The target is a PDZ domain-containing protein from an unclassified Mesorhizobium.

Target sequence: MELMVQLAEANTVSMRLIKGEGLLAGVVLTDISPDSAAYGRTDGAEIASVDPESNAAAAGLSAGDFIVSVDQHPVHSATQVAQSARRSDRLLLLGIFHGGGMQYVVVR

Starting minibinder sequence: MSDWDELYFEARVEAPDGRIVLATMRAERVGDKIVIEAKAILVDEEGRLISPKPIERLRMEIYQDLDEEELRDIFLIYLRAYIEKYVLQ

Here is the predicted structure of the unmutated complex.
Amino acid sequence: MELMVQLAEANTVSMRLIKGEGLLAGVVLTDISPDSAAYGRTDGAEIASVDPESNAAAAGLSAGDFIVSVDQHPVHSATQVAQSARRSDRLLLLGIFHGGGMQYVVVR
Amino acid sequence: MSDWDELYFEARVEAPDGRIVLATMRAERVGDKIVIEAKAILVDEEGRLISPKPIERLRMEIYQDLDEEELRDIFLIYLRAYIEKYVLQ
């Protein structure tokens, strides 16, 4: 369910914040904003924050990273990332877009 | 710490309809990273490549230390994703 109502004006931005669970506990995810430099260049979800004591932080994930795949499944929204991550209980193989390229990160 | 320098995995998976997935993955330590190369193909019951067929190849560089069990899990993740994309679709 969407947490915020999107307004139909050009100056209004709608954001949805999704808390990660399981191996993504401590991660807050958001959809890629139309105002983001990554909009149209990548699809998926942006990491809005990472708890420094989380498994995600230990794996080297940080705010501003974009998750573009989970366990080799392309993802297109923060909700999709969270749903896909729930299917894994031992490790997650994340496709990450950061700066100039794609990289893979294992959260465990 | 992990005590491997190179690992190799392979699998043969038979679908209920008789099609067969053949998959391999090699992992090798290169400097401060692990280089993973994986591939899979789909064949019929007689081993013939199914046309039009994708040979799905993947190369990953991972800058974390991983043990053999974790690399096996990555192989199974790759294999499951391939099956879902090409066999169950």

All structures described here, and every gain, loss or tie in binding, were computed rather than measured.

## Variant 1: L66E + I77V + E84Q

In the starting binder, the first reference, loop residue L66 rested on target V106. On the helix, I77 lay against target D71 and L93, and E84 hydrogen-bonded to target H73. With these swaps, the binder was predicted to grip the target far worse. No reliable pose emerged. Putting a charge beside a valine and shortening I77 may both have cost hydrophobic contact.

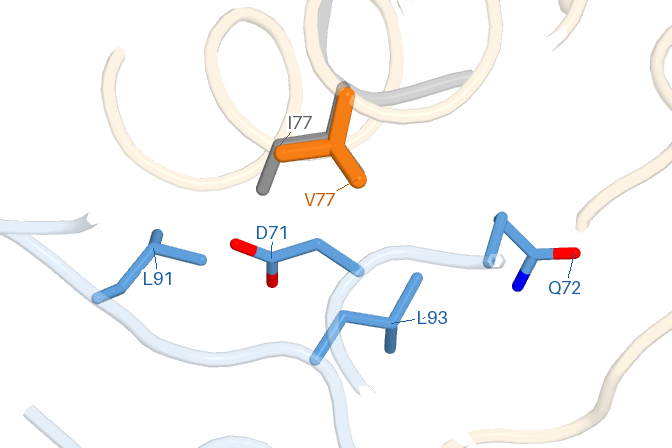
I77V laid onto the earlier pose near target D71, Q72, L91 and L93, with the old side chain gray, the new one orange and target residues blue. Throughout, dashed lines are the polar contacts of just the one model drawn; a bond that most other predictions lack is treated as absent in the text.

## Variant 2: R59I + L66F + I74L

Binder R59, on strand 4, grazed target Y104, while L66 touched target V106 and the helix's I74 touched target L91. The sequence containing these swaps bound more loosely in the model. I59 made no lasting contact, F66 added target R108, L74 added target V106, and binder L58 settled on target Y104. The extra packing did not explain the loss.

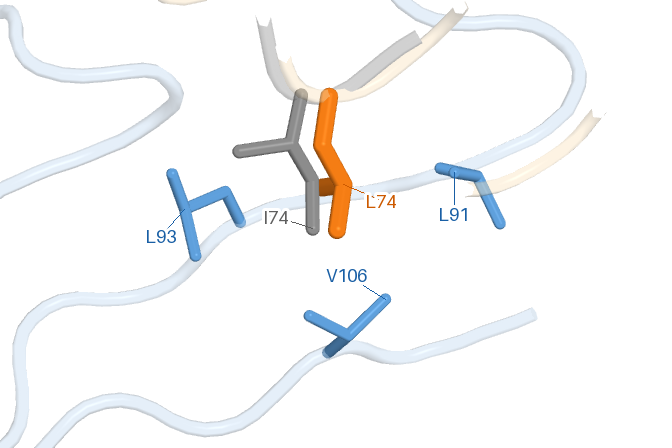
I74L with target L91, L93 and V106.

## Variant 3: E10A + Y78W

Binder E10, on strand 1, had no steady target contact, and helical Y78 only brushed target Q72. When both swaps were introduced, the predicted complex was weaker. W78 lay against target Q72, and A10 stayed out of contact. A large indole may suit that polar edge poorly, or either swap may have unsettled the binder's fold.

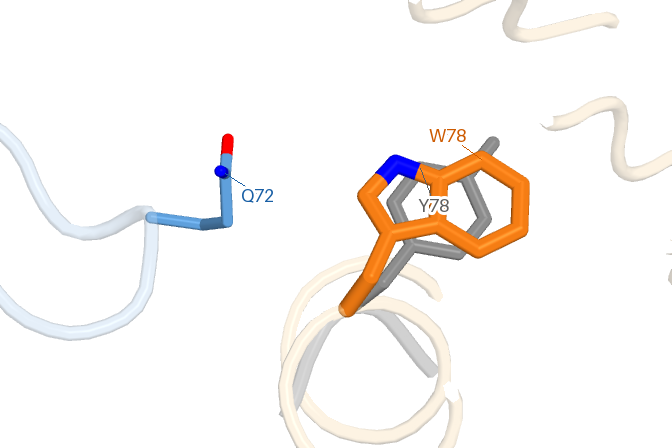
Y78W with target Q72.

## Variant 4: Y8N + E84D

Binder Y8, on strand 1, lay outside the interface, and E84 hydrogen-bonded to target H73. With this pair, the binder was predicted to grip better. D84 kept the hydrogen bond and added a salt bridge to target R87, while N8 made no contact. The shorter acid plausibly placed its charge better, though Y8N may have contributed. This variant became the reference.

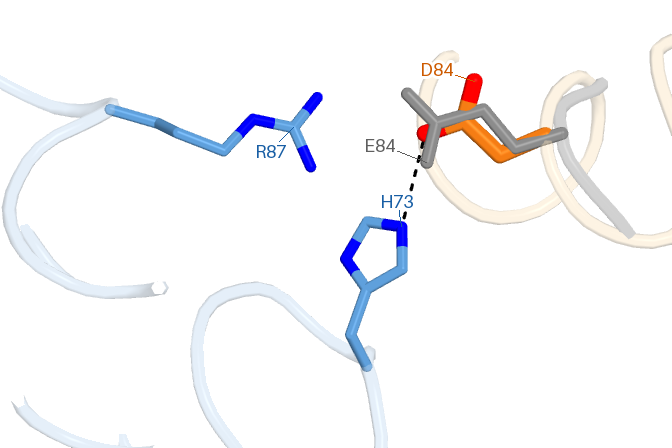
E84D with target H73 and R87.

## Variant 5: D73E + A81R

On the binder's helix, D73 formed a salt bridge with target R90, and A81 sat against target Q72. The sequence carrying these swaps was computed to bind more loosely. E73 kept the bridge, and R81 packed against target Q72 and H73, hydrogen-bonding to the former's backbone. However, binder D84 lost its bond to target H73, and binder I74 left target L91. The long arginine may have crowded its neighbours.

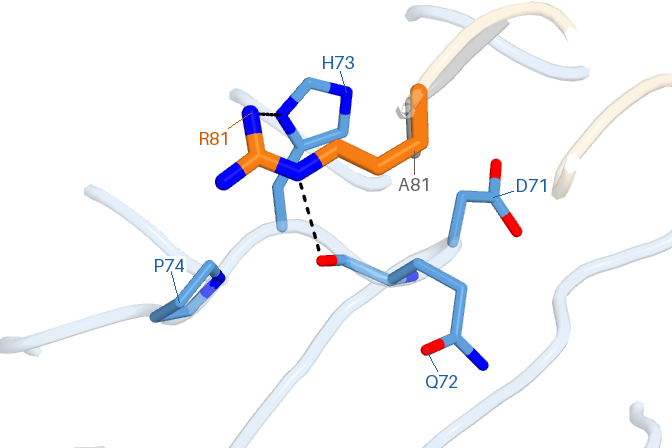
A81R with target D71, Q72, H73 and P74.

## Variant 6: L58S + Q64Y

Binder L58, on strand 4, skimmed target Q72 and Y104. Loop residue Q64 rested on target V106 and hydrogen-bonded to its backbone. Once these swaps were introduced, the modelled complex was far weaker. It had no dependable pose. A tyrosine ring probably could not replace the glutamine amide against that backbone, although the small serine may also have hurt.

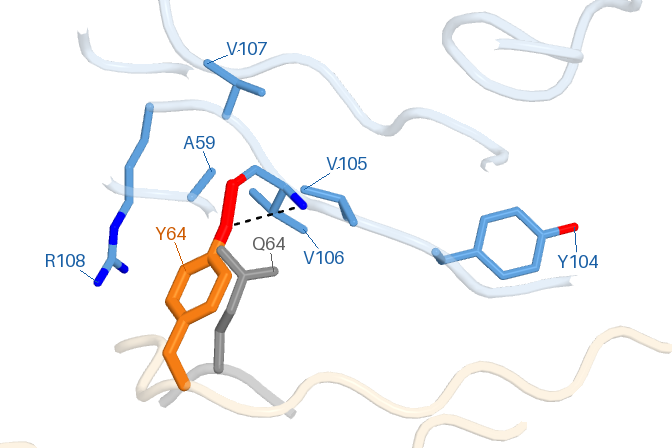
Q64Y with target A59, Y104, V105, V106, V107 and R108.

## Variant 7: I62L + L66E

In the reference, strand residue I62 lightly touched target L93, Y104 and V106, and L66 leaned on target V106. With these swaps, the predicted grip was far worse. The binder's placement was again uncertain. L66E was shared with variant 1, which suggested that a carboxylate suits this nonpolar spot badly, though it was never tried alone.

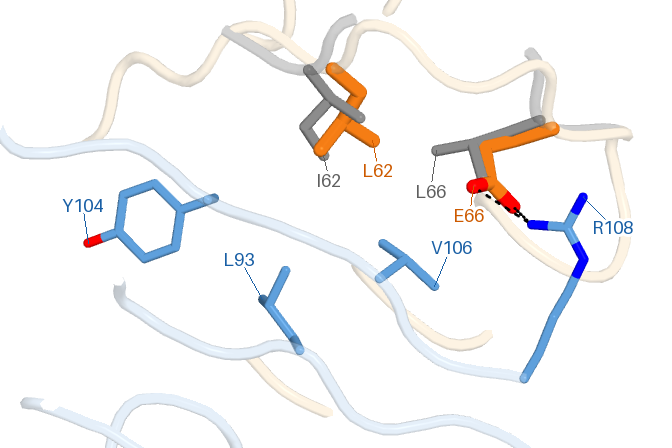
I62L and L66E with target L93, Y104, V106 and R108.

## Variant 8: M1S + E70D

Binder M1 had no stable target contact. Helical E70 lay against target L91 and R108, forming a salt bridge with the arginine. The sequence containing both swaps bound with about the same predicted tightness. S1 remained free. D70 kept the old contacts and, like binder E69, paired with target R90, while binder I74 lost target L91. Gains and losses may have cancelled, and the reference stayed.

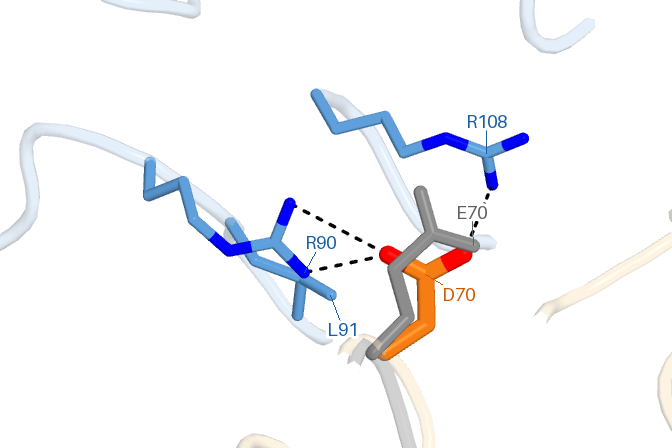
E70D with target R90, L91 and R108.

## Variant 9: E70I + D84Y

Binder E70 touched target L91 and paired with target R108, while D84 bonded to target H73 and R87. When these swaps were made, the computed complex was weaker. I70 and Y84 still packed against the target, but their polar bonds were gone. Binder D73 and I77 took over from I74 on target L91, and binder A81 left target Q72. Nonpolar contact seemed a poor substitute for acids facing arginines.

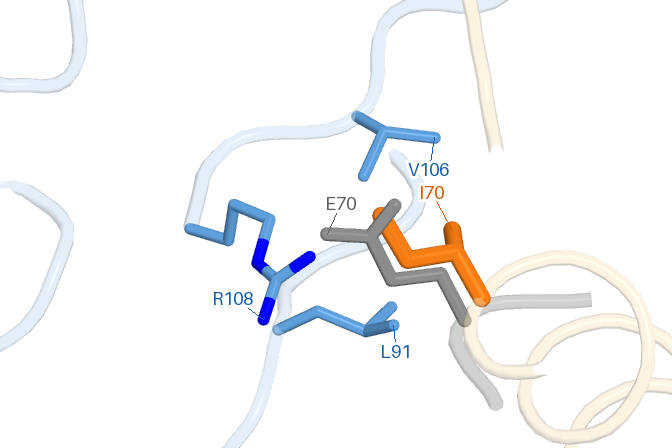
E70I with target L91, V106 and R108.

## Variant 10: I41K + R80Q

Neither binder I41, on strand 3, nor R80, on the helix, touched the target consistently. With these swaps, the binder was expected to grip better. The new residues made no steady contact either, so the interface offered no explanation, and an effect on the binder's own fold or charge distribution was only a guess. This variant became the reference, retaining Y8N + E84D.

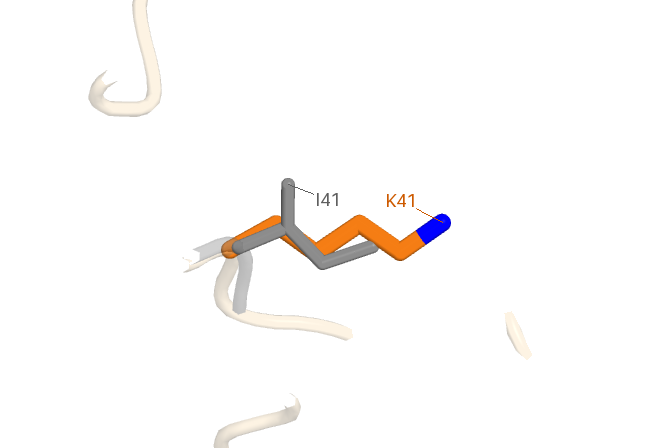
I41K, with no target residue close enough to be drawn.

## Variant 11: E70D + D84A

Binder E70 still contacted target L91 and R108, and D84 lay against target H73 with a hydrogen bond. The sequence with these swaps was predicted to bind more loosely. D70 bridged target R90 and R108, and binder E69 touched target R90, but A84 hardly reached target H73. Since E70D had been tolerated in variant 8, losing the acid at 84 was the likelier cause.

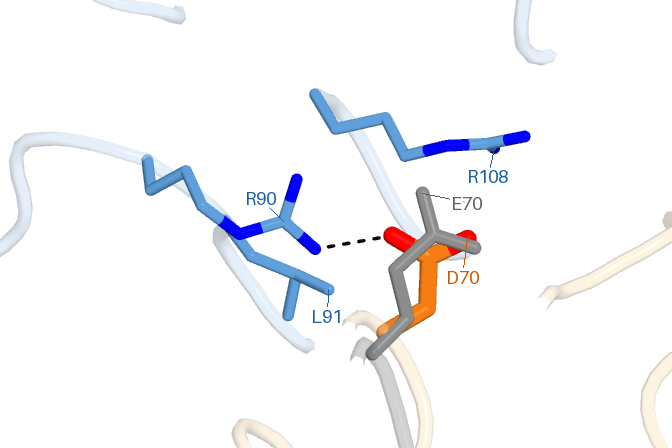
E70D with target R90, L91 and R108.

## Variant 12: M60L + D65N + D84V

Binder M60, on strand 4, covered target L93 and Y104. The backbone of loop residue D65 hydrogen-bonded to target R108, and D84 bonded to target H73. With all three introduced, the modelled complex was far weaker. L60 and N65 kept their contacts, but V84 merely rested on target H73, and binder A81 lost target Q72. Removing two acids near basic residues probably hurt, and branched leucine may have fitted less well than flexible methionine.

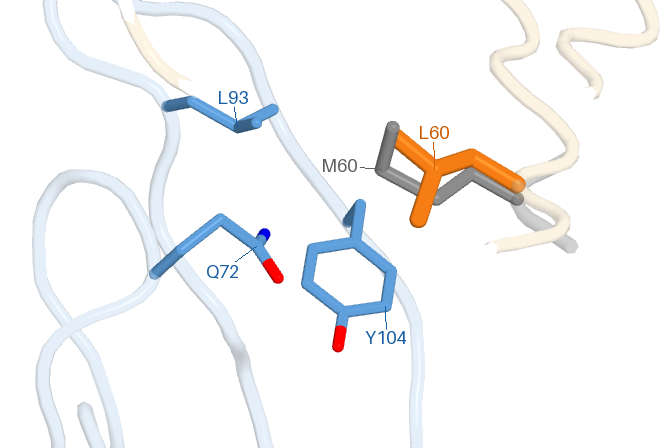
M60L with target Q72, L93 and Y104.

## Variant 13: E56R + L58Q + D67S

Binder E56, on strand 4, and D67, in a loop, had no steady contacts, while L58 grazed target Q72 and Y104. With these swaps, the predicted grip was about the same. Q58 hydrogen-bonded to target Y104, and R56 and S67 stayed clear. Either the bond was worth little or the other swaps offset it. The reference was unchanged.

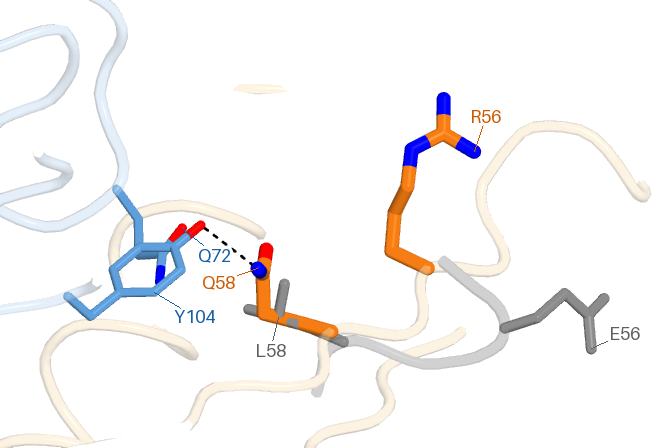
L58Q and E56R with target Q72 and Y104.

## Variant 14: L58Y + E70I

Binder L58 lightly touched target Q72 and Y104, and E70 sat on target L91 while pairing with target R108. The sequence containing this pair bound far more loosely in the prediction. Y58 packed against both its neighbours and hydrogen-bonded to target Y104, and binder D73 and I77 reached target L91. I70 kept its packing, but target R108 lost both the salt bridge and its bond to the binder's D65 backbone. As in variant 9, removing this acid looked costly, though the bulky tyrosine may have shared the blame.

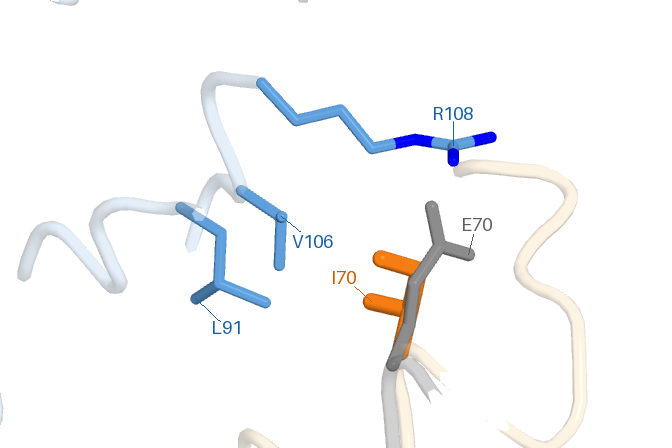
E70I with target L91, V106 and R108.

## Variant 15: Q64M + I77K

Binder Q64 lay on target V106 and bonded to its backbone, while I77 touched target D71 and L93. When these swaps were introduced, the predicted complex was weaker. M64 kept only the packing. K77 left target L93, forming a salt bridge with target D71 and hydrogen bonds to target S88 and the L91 backbone. Binder I62 moved closer to target Y104 and V106. The new polar bonds apparently did not repay the lost amide and hydrophobic contact.

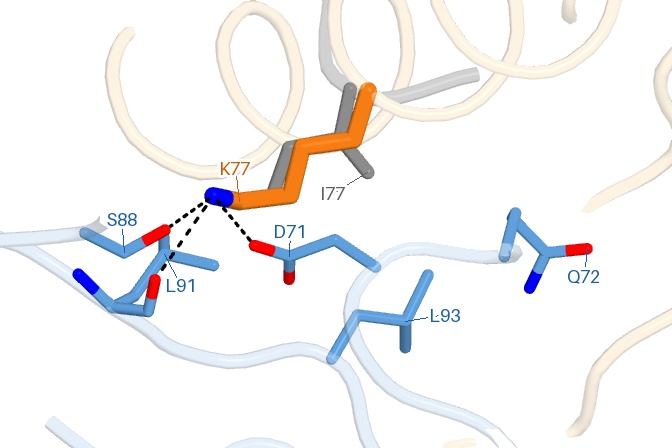
I77K with target D71, Q72, S88, L91 and L93.

## Variant 16: E61I + A81L

Binder E61, on strand 4, just reached target Y104, and A81 nestled against target Q72 and H73. With these swaps, the binder was computed to grip far worse. I61 still only grazed target Y104, and L81 touched target Q72 alone. Binder Q64 gained target V105, but I77 lost target L93 and D84 lost its bond to target H73. That bond had also broken in variant 5, suggesting that bulk at 81 displaces the helix.

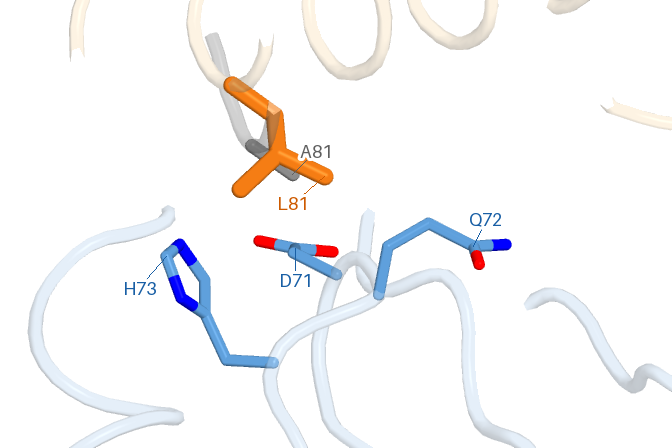
A81L with target D71, Q72 and H73.

## Variant 17: P16E + L58Q + E61K

Binder P16 sat in a loop with no steady target contact. L58 brushed target Q72 and Y104, and E61 brushed target Y104. The sequence containing these swaps was predicted to bind more tightly. E16 stayed free, Q58 hydrogen-bonded to target Y104, and K61 made a backbone-to-backbone bond with the same tyrosine. Binder I62 and Y63 settled on target Y104 and Q103, respectively. Closer pairing of the strands was a plausible reason. L58Q had brought no net gain in variant 13, so E61K or P16E may have been needed. This variant became the reference.

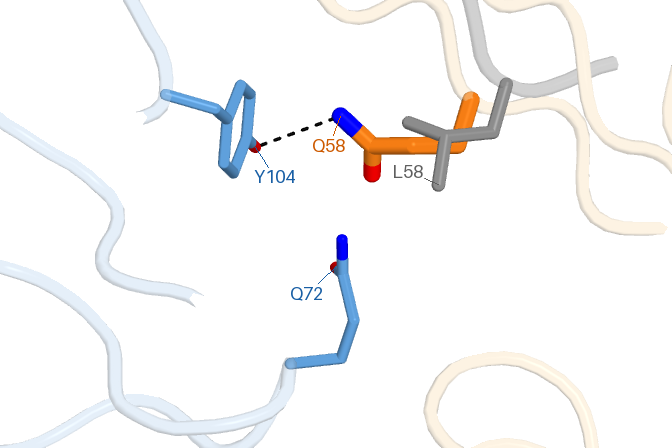
L58Q with target Q72 and Y104.

## The resulting binder

Variant 17 was the best overall, carrying Y8N + P16E + I41K + L58Q + E61K + R80Q + E84D. It was predicted to bind far better than the start, with a confidently modelled interface.

Final sequence: MSDWDELNFEARVEAEDGRIVLATMRAERVGDKIVIEAKAKLVDEEGRLISPKPIERQRMKIYQDLDEEELRDIFLIYLQAYIDKYVLQ

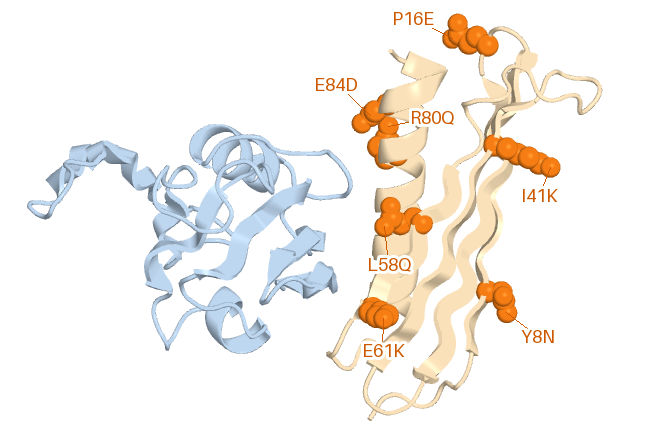
The whole final complex, with the target pale blue, the binder pale orange and side chains that differ from the start shown as orange spheres.

## What the target wants

The predictions favored a binder strand and loop running along target Q103 to R108. Binder M60, I62 and L66 supplied hydrophobic cover for target L93, Y104 and V106. Around them, hydrogen bonds ran from Q58 and the K61 backbone to target Y104, from Q64 to the target's V106 backbone, and from the D65 backbone to target R108.

On the binder's helix, they favored acids at 70 and 73 facing target R108 and R90, isoleucine at 77 against target L93, a small alanine at 81 beside target Q72, and aspartate at 84 for target H73.

They disfavored charge at 66, loss of the amide at 64 or the acids at 70 and 84, valine or lysine at 77, and bulk at 81. Extra contacts often accompanied weaker predicted binding, so preserving existing bonds looked safer than adding packing. Because every variant combined swaps, each of these preferences remained an inference.